Biochemist: The target is cyclic pyranopterin monophosphate synthase from Xanthomonadaceae: MSEEKAKYAVAASKTLTHLDPQGLPTMVDVSAKAVTARVAVAESRVRFPAAVAAQLRADALRSAKGGIVDTAVIAGTMAVKRTHELIPFCHPLPIDGCRFAIDWASPQVLRIECTVRTVHRTGVEMEALTGASIAALTVYDMCKALSHAMTIGPVRLLGKRGGKRDVGSAA

The starting nanobody is: QVQLVESGGGLVQSGDSLRLSCTASGRISDIIAMGWYRQAPGKRRELVADIFSNGFLDYADSVKGRFTISRDNTKDTVYLQMNSLKPEDTAVYYCNALGREGGKEYWGKGTQVTVSS

Backbone model:
């Protein structure tokens, strides 16, 4: 009880949220939270070998199977809606908006930005991250005949908005 | 060190229009959202309008149809066109910017808008 409990006490100063009073996994109860507009923005990246990137840029990200960007947007959008099926403690949320921006960040790096909006009691950070991730996987899948040396990453949350804001948080 | 400078506030009559502007200066390399919040005395600061780099717009229900947020080509300045102003729009209006560095937020000092009946 001594050293191991002390370790948990130090970690619990920034408490994990998906644990019940017995320390077992659980969903966070959001029933007391206000219904507000909430937005999250996430990004993923796909790095290509130089020759592959040059070819994709010359082809404007199109293949014989159709537009790579369009396919990635569709796949990412479907994934946003299904995030609670993949991420166990995410609440099922109505998705009120979902938008992608997919552009080259450098000659070899394609950047995928996913913005998700809901009007509900919890945020859409995981939905934005999931959308960006699955869009990147879809790009990989559509380009894999050209190379398996592509790298996906990083995937990160860029920011979020929403909920009632505390007036004392401005500063 | 990013600074946001608001301008365009003032005293107007009910039904008038005002245009607020907010210019970012300093070391924001990329801004993913800019917006306007307002705070009336004794109330919490509330969202008025947001504009995201991807084109998403968000408005408080109380201002929809009357206020329009926009951003110029350089992305360093955001505007709030406020039409059909009402006394309940009286507040200090604050500019806010959300940066790509882990969602770091920046706030302006605010500009007073007063709408007389």
């Amino acid at each position: 009880m001594s050293e191991e409990k002390a370790k948990y006490a130090v970690a619990a100063s920034k408490t994990l949220t998906h644990l019940d009073p017995q320390g077992l996994p659980t969903m966070v109860d959001v029933s007391a939270k206000a219904v507000t507009a909430r937005v999250a923005v996430a990004e993923s990246r796909v790095r290509f070998p130089a020759a592959v990137a040059a070819q994709l840029r010359a082809d404007a990200l199109r293949s014989a199977k159709g537009g790579i960007v369009d396919t990635a947007v569709i796949a990412g959008t479907m994934a946003v809606k299904r995030t609670h099926e993949l991420i166990p403690f995410c609440h099922p949320l109505p998705i009120d908006g979902c938008r992608f921006a997919i552009d080259w960040a450098s000659p070899q790096v394609l950047r995928i930005e996913c913005t998700v909006r809901t009007v509900h009691r919890t945020g859409v950070e995981m939905e934005a991250l999931t959308g960006a991730s699955i869009a990147a996987l879809t790009v990989y899948d559509m380009c894999k005949a050209l190379s398996h040396a592509m790298t996906i990453g990083p995937v990160r949350l860029l920011g979020k908005r929403g909920g009632k804001r505390d007036v004392g948080s401005a500063a | 060190q990013v600074q946001l400078v608001e301008s365009g506030g003032g005293l107007v009559q009910s039904g008038d229009s005002l245009r607020l502007s907010c210019t970012a200066s300093g070391r924001i390399s990329d801004i993913i959202a800019m917006g306007w919040y307002r705070q009336a005395p004794g109330k919490r600061r509330e969202l008025v309008a947001d504009i995201f780099s991807n084109g998403f717009l968000d408005y408080a229900d109380s201002v929809k149809g009357r206020f329009t947020i926009s951003r110029d080509n350089t992305k360093d300045t955001v505007y709030l066109q406020m039409n059909s102003l009402k006394p309940e729009d009286t507040a200090v209006y604050y500019c806010n910017a959300l940066g790509r560095e882990g969602g770091k937020e920046y706030w302006g000092k605010g500009t007073q808008v007063t709408v007389s009946s």

Where does it sit?

Structural biologist: Across target strands where Val39, Val41 and Leu158 offer hydrophobic surface among Arg99, Glu113, Arg117 and Arg161. All structures and outcomes here are computed, not measured. Each design is compared with the parent sequence, the best so far.

Biochemist: What happens with N54Q, F56H and G103D?

Structural biologist: Binder Asn54 and Phe56 contact target Arg99 and Thr115, while binder Gly103 pairs backbones with target Leu158. The design ranks worse. It has no reliable pose, so the cause is unclear.

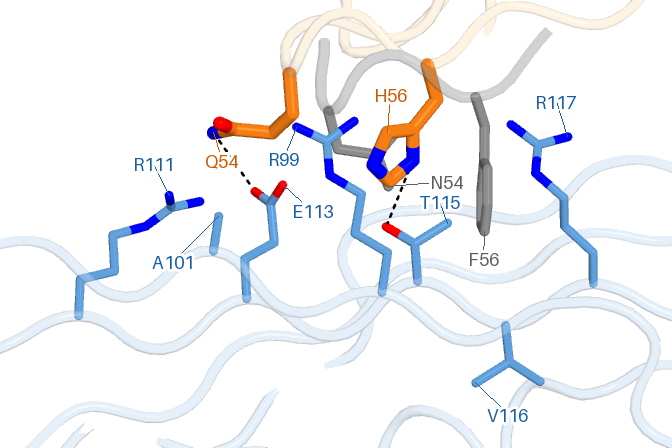
F56H and N54Q near target Arg99 and Thr115, with old side chains gray, new ones orange and target residues blue. Throughout, dashed lines are the polar contacts of just the one model drawn; only those that persist from model to model count as bonds in the text.

Biochemist: And I32Q, D58I and R100W?

Structural biologist: Binder Ile32 rests on target Val41 and Leu158; binder Asp58 and Arg100 form salt bridges with target Arg117 and Glu113, respectively. Predicted affinity falls sharply. Placement is uncertain, but sacrificing hydrophobic packing and charge pairing together is plausibly costly.

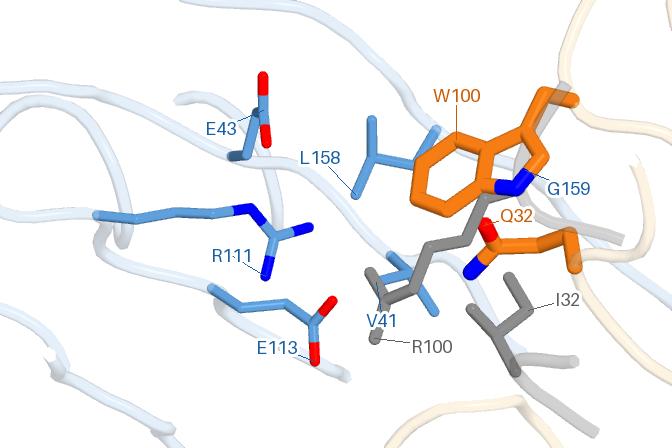
R100W and I32Q near target Val41, Glu113 and Leu158.

Biochemist: What about I32L with M34V?

Structural biologist: Binder Ile32 covers that hydrophobic patch, and Met34 grazes target Arg161. This ranks better and becomes the parent sequence. The new residues keep the same partners, so contacts don't explain the gain; subtler packing may.

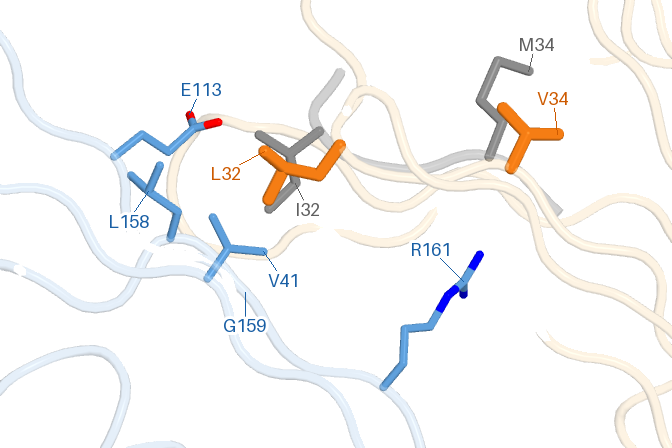
I32L and M34V near target Val41, Leu158 and Arg161.

Biochemist: Then R100K and G102A?

Structural biologist: Binder Arg100 pairs with target Glu113 and leans on target Leu158, which binder Gly102 skims. The design comes out behind in the prediction. Lysine keeps the salt bridge but loses the packing and sits near target Arg111, possibly meeting repulsion. Alanine makes only faint contact.

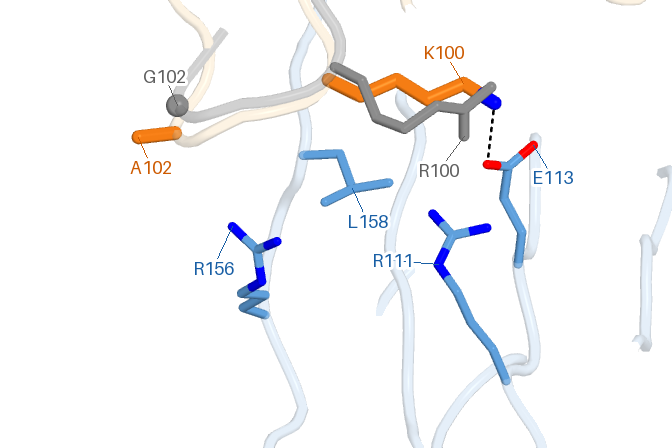
R100K and G102A near target Arg111, Glu113 and Leu158.

Biochemist: How does A33V with R100K fare?

Structural biologist: Binder Ala33 brushes target Arg161, and binder Arg100 pairs with target Glu113. It ranks far worse, without a dependable pose. The branched valine might crowd its loop, though its effect isn't isolated.

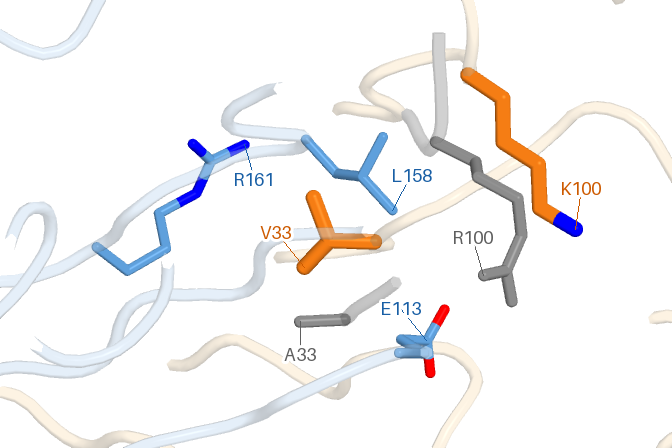
R100K and A33V near target Glu113, Leu158 and Arg161.

Biochemist: And D50E with R100P?

Structural biologist: Both replace salt-bridging residues: binder Asp50 pairs with target Arg161, binder Arg100 with target Glu113. The combination is predicted to be very harmful. No clear placement emerges; proline could distort CDR3, and glutamate may be too long.

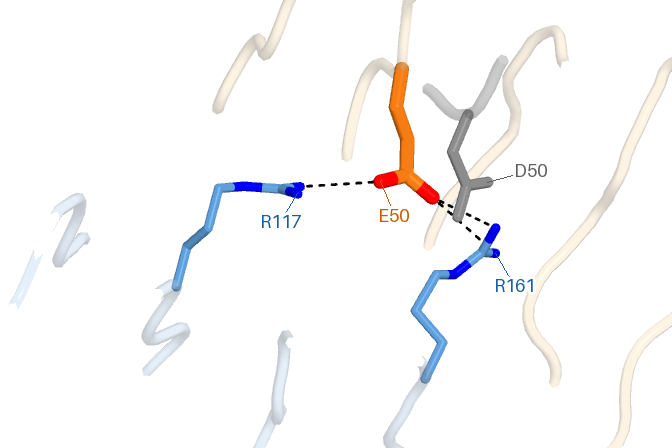
D50E near target Arg117 and Arg161.

Biochemist: What of N54D with R100K?

Structural biologist: Besides the Arg100 contacts, this involves binder Asn54, which makes a backbone hydrogen bond with target Arg99 and lies against target Thr115. Predicted affinity drops steeply. The pose is unresolved, but aspartate might be repelled by nearby target Glu113.

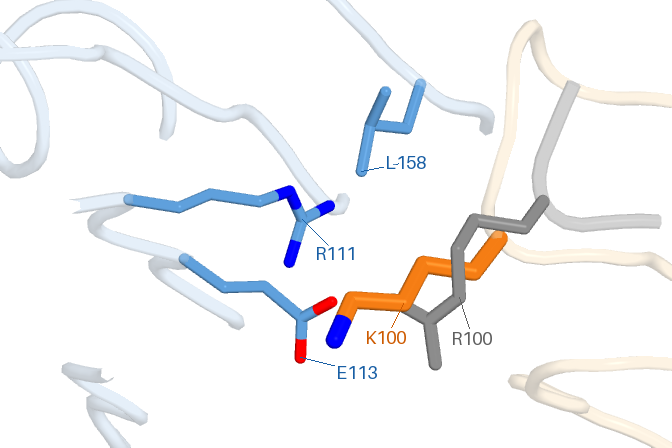
R100K near target Arg111, Glu113 and Leu158.

Biochemist: Suppose the substitutions are F52Y, E101Y and E105Q?

Structural biologist: Binder Phe52 lies on target Val39 and Arg161; binder Glu101 and Glu105 pair with target Arg156 and Arg161, respectively. The design ranks about level, and the parent sequence stays. Binder Tyr52 covers target Val39 and Val41, binder Tyr101 meets target Leu158, and binder Asn54 trades packing for hydrogen bonds to target Glu113 and Thr115. These gains may offset the lost salt bridges and a lost backbone bond at binder Leu57.

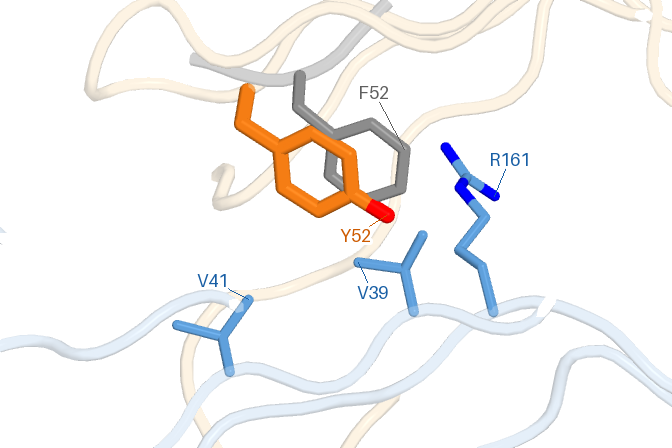
F52Y near target Val39, Val41 and Arg161.

Biochemist: What do L98K and G102T do?

Structural biologist: Binder Leu98 lies along target Gly159, Lys160 and Arg161, while binder Gly102 hardly reaches target Leu158. This ranks far worse, with no trustworthy pose. Lysine probably suits that positively charged stretch poorly.

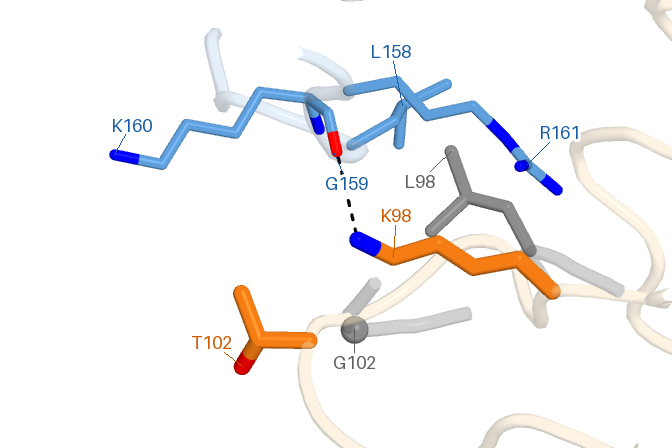
L98K and G102T near target Leu158, Lys160 and Arg161.

Biochemist: And D50E with L57M?

Structural biologist: Binder Asp50 pairs with target Arg161, and binder Leu57 has a backbone hydrogen bond with target Arg117. The design comes out far behind in the prediction. Glutamate retains the salt bridge, but the backbone bond disappears and binder Leu98 leaves target Lys160. Preserving charge may not preserve the surrounding fit.

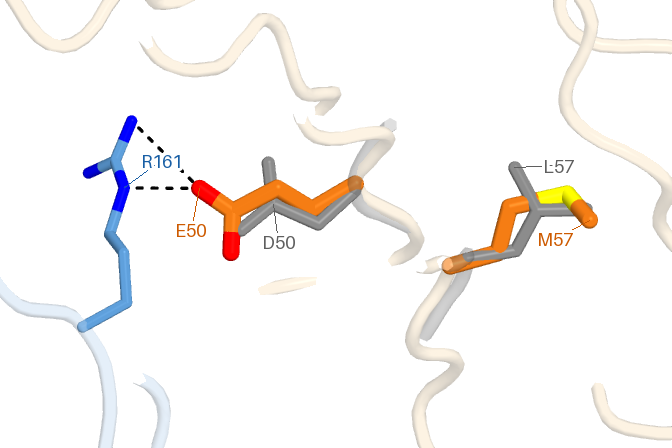
D50E and L57M with target Arg161.

Biochemist: How about G35Q and F56G?

Structural biologist: Binder Gly35 scarcely contacts target Arg161, whereas binder Phe56 spreads over target Gly97, Cys98, Arg99, Thr115 and Arg117. Predicted affinity falls a long way. No pose is convincing; removing the ring probably costs packing, and glutamine could crowd the nanobody.

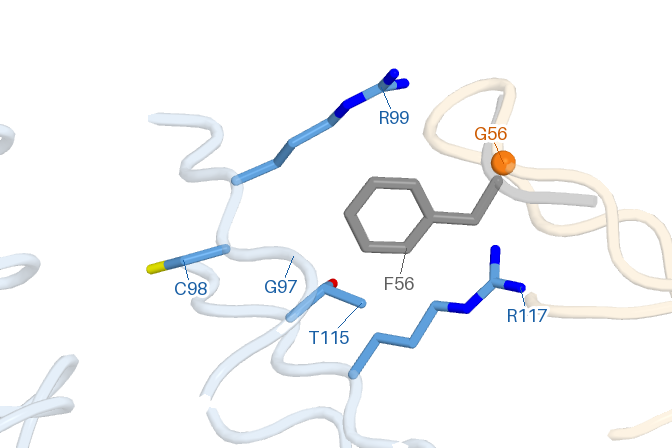
F56G, overlaid on the earlier pose, near target Arg99, Thr115 and Arg117.

Biochemist: What follows from G55Q, D58F and E101A?

Structural biologist: Binder Gly55 grazes target Arg99; binder Asp58 and Glu101 pair with target Arg117 and Arg156. It ranks worse. The pose shifts: glutamine hydrogen-bonds to target Arg99, phenylalanine reaches target Val39, Arg161 and Gly162, and alanine has no steady partner. The new contacts apparently cannot repay the loss of the salt bridges and of binder Asn54's contacts.

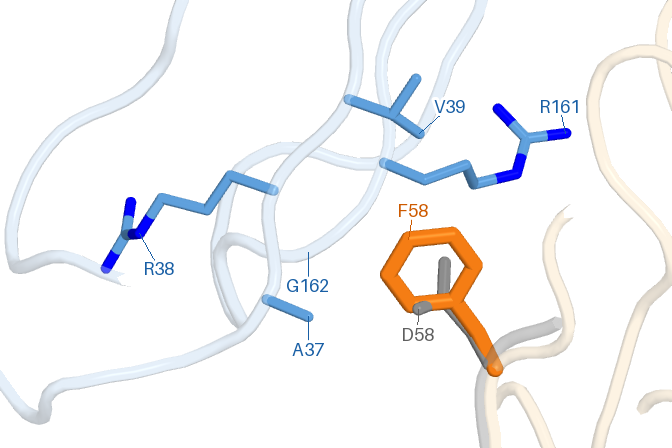
D58F near target Val39, Arg161 and Gly162, with the old binder overlaid on the new pose.

Biochemist: And F52Y, E101Y and G102T?

Structural biologist: Binder Phe52 contacts target Val39 and Arg161, binder Glu101 pairs with target Arg156, and binder Gly102 skims target Leu158. Predicted affinity rises, making this the parent sequence. Binder Tyr101 hydrogen-bonds to target Glu43, lies against target Arg156 and Leu158, and pairs backbones with that leucine. Binder Tyr52 again covers the valines, and Asn54 again bonds to target Glu113 and Thr115.

Threonine has no steady contact but might shape the loop. This design also retains binder Glu105, unlike the earlier one with both tyrosines, so threonine's contribution isn't isolated.

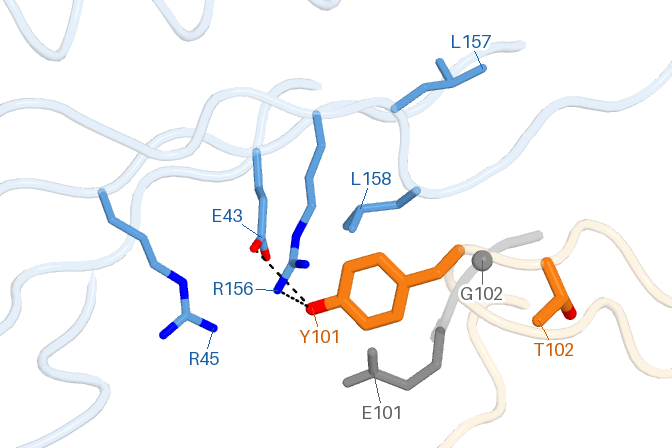
E101Y and G102T near target Glu43, Arg156 and Leu158.

Biochemist: What about Y59F with L98I?

Structural biologist: Binder Tyr59 lightly touches target Arg117, and binder Leu98 rests against target Arg161. The pair is predicted to be strongly harmful, leaving placement uncertain. Branching nearer the backbone or losing the hydroxyl could disturb the fit.

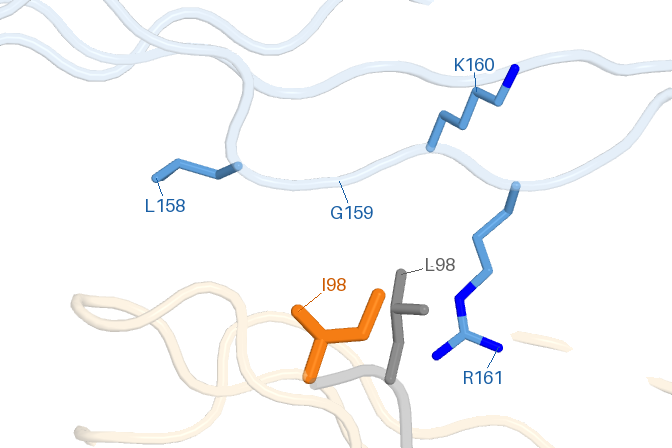
L98I near target Gly159, Lys160 and Arg161.

Biochemist: And F56W with N96R?

Structural biologist: Binder Phe56 covers target Arg99, Thr115 and Arg117; binder Asn96 hydrogen-bonds to target Arg161. This ranks far worse. Without a reliable pose, I can only suggest repulsion between arginines or an oversized ring.

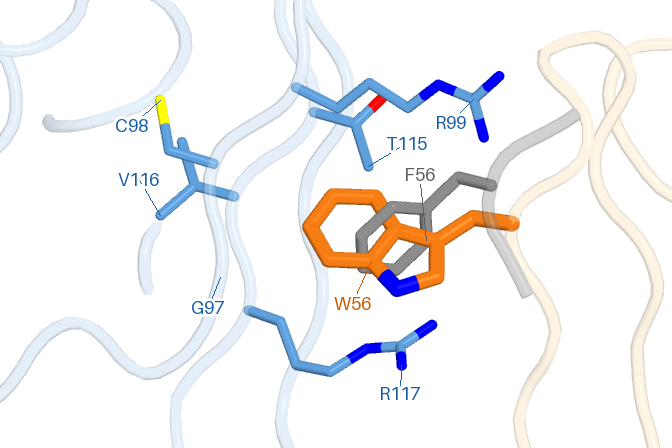
F56W near target Arg99, Thr115 and Arg117.

Biochemist: How do L32S, N54Q and L98W compare?

Structural biologist: Binder Leu32 sits on target Val41, Leu158 and Gly159, binder Asn54 bonds to target Arg99, Glu113 and Thr115, and binder Leu98 meets target Arg161. The prediction puts this far behind, with no settled pose. Serine may give up hydrophobic packing, while glutamine and tryptophan may overfill their places.

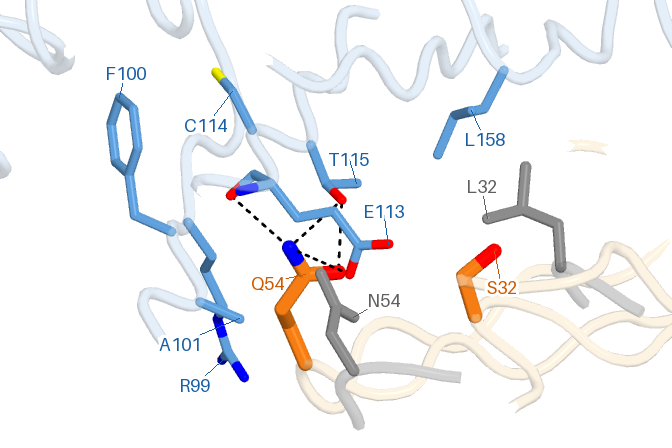
N54Q and L32S near target Arg99, Glu113, Thr115 and Leu158.

Biochemist: What happens with G99E and E105Q?

Structural biologist: Binder Gly99 brushes target Leu158, and binder Glu105 pairs with target Arg161. The design ranks better, and both substitutions are kept. Yet the new residues make only glancing contact, and that salt bridge disappears, as does the one between binder Arg100 and target Glu113. The contacts don't explain the improvement.

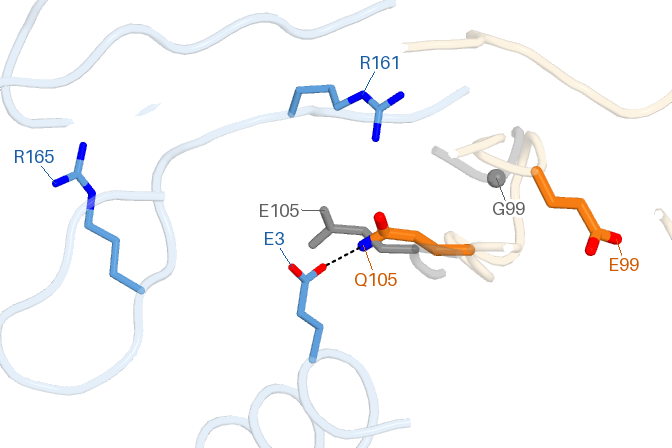
E105Q and G99E with target Glu3, Arg161 and Arg165.

Biochemist: Which design is best overall?

Structural biologist: The one carrying I32L, M34V, F52Y, G99E, E101Y, G102T and E105Q. It ranks far better than the start, with moderate confidence in its predicted interface: QVQLVESGGGLVQSGDSLRLSCTASGRISDILAVGWYRQAPGKRRELVADIYSNGFLDYADSVKGRFTISRDNTKDTVYLQMNSLKPEDTAVYYCNALERYTGKQYWGKGTQVTVSS

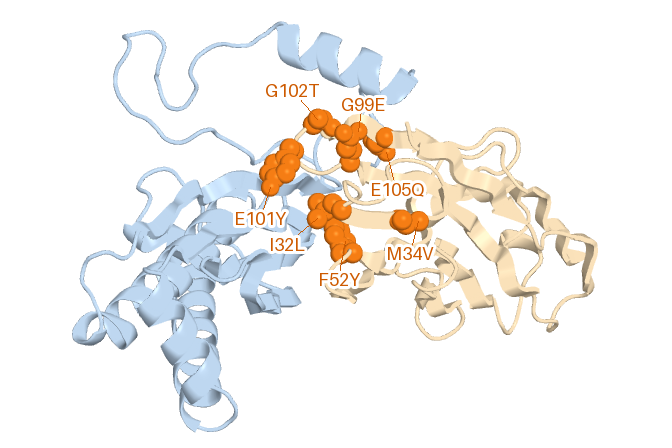
The final complex, with the target pale blue, the binder pale orange and side chains that differ from the start as orange spheres.

Biochemist: So what does this target want from a binder?

Structural biologist: The predictions favor surrounding target Arg161 with an acid, hydrogen-bond partners and a hydrophobic side chain: binder Asp50, Tyr37, Asn96 and Leu98. They favor another acid, binder Asp58, at target Arg117, beside the binder's aromatic Phe56 and short, neutral Asn54. The target's Val39, Val41 and Leu158 suit leucine at binder position 32 and tyrosines at 52 and 101, the latter adding side-chain and backbone hydrogen bonds.

They disfavor designs that put positive charge near target Arg161, strip hydrophobic bulk from binder positions 32 or 56, or replace binder Asp50, Asn54, Leu98 or Arg100, even conservatively. The salt bridges from binder positions 101 and 105 appear dispensable. Because substitutions always come in groups here, each preference at a single position remains an inference.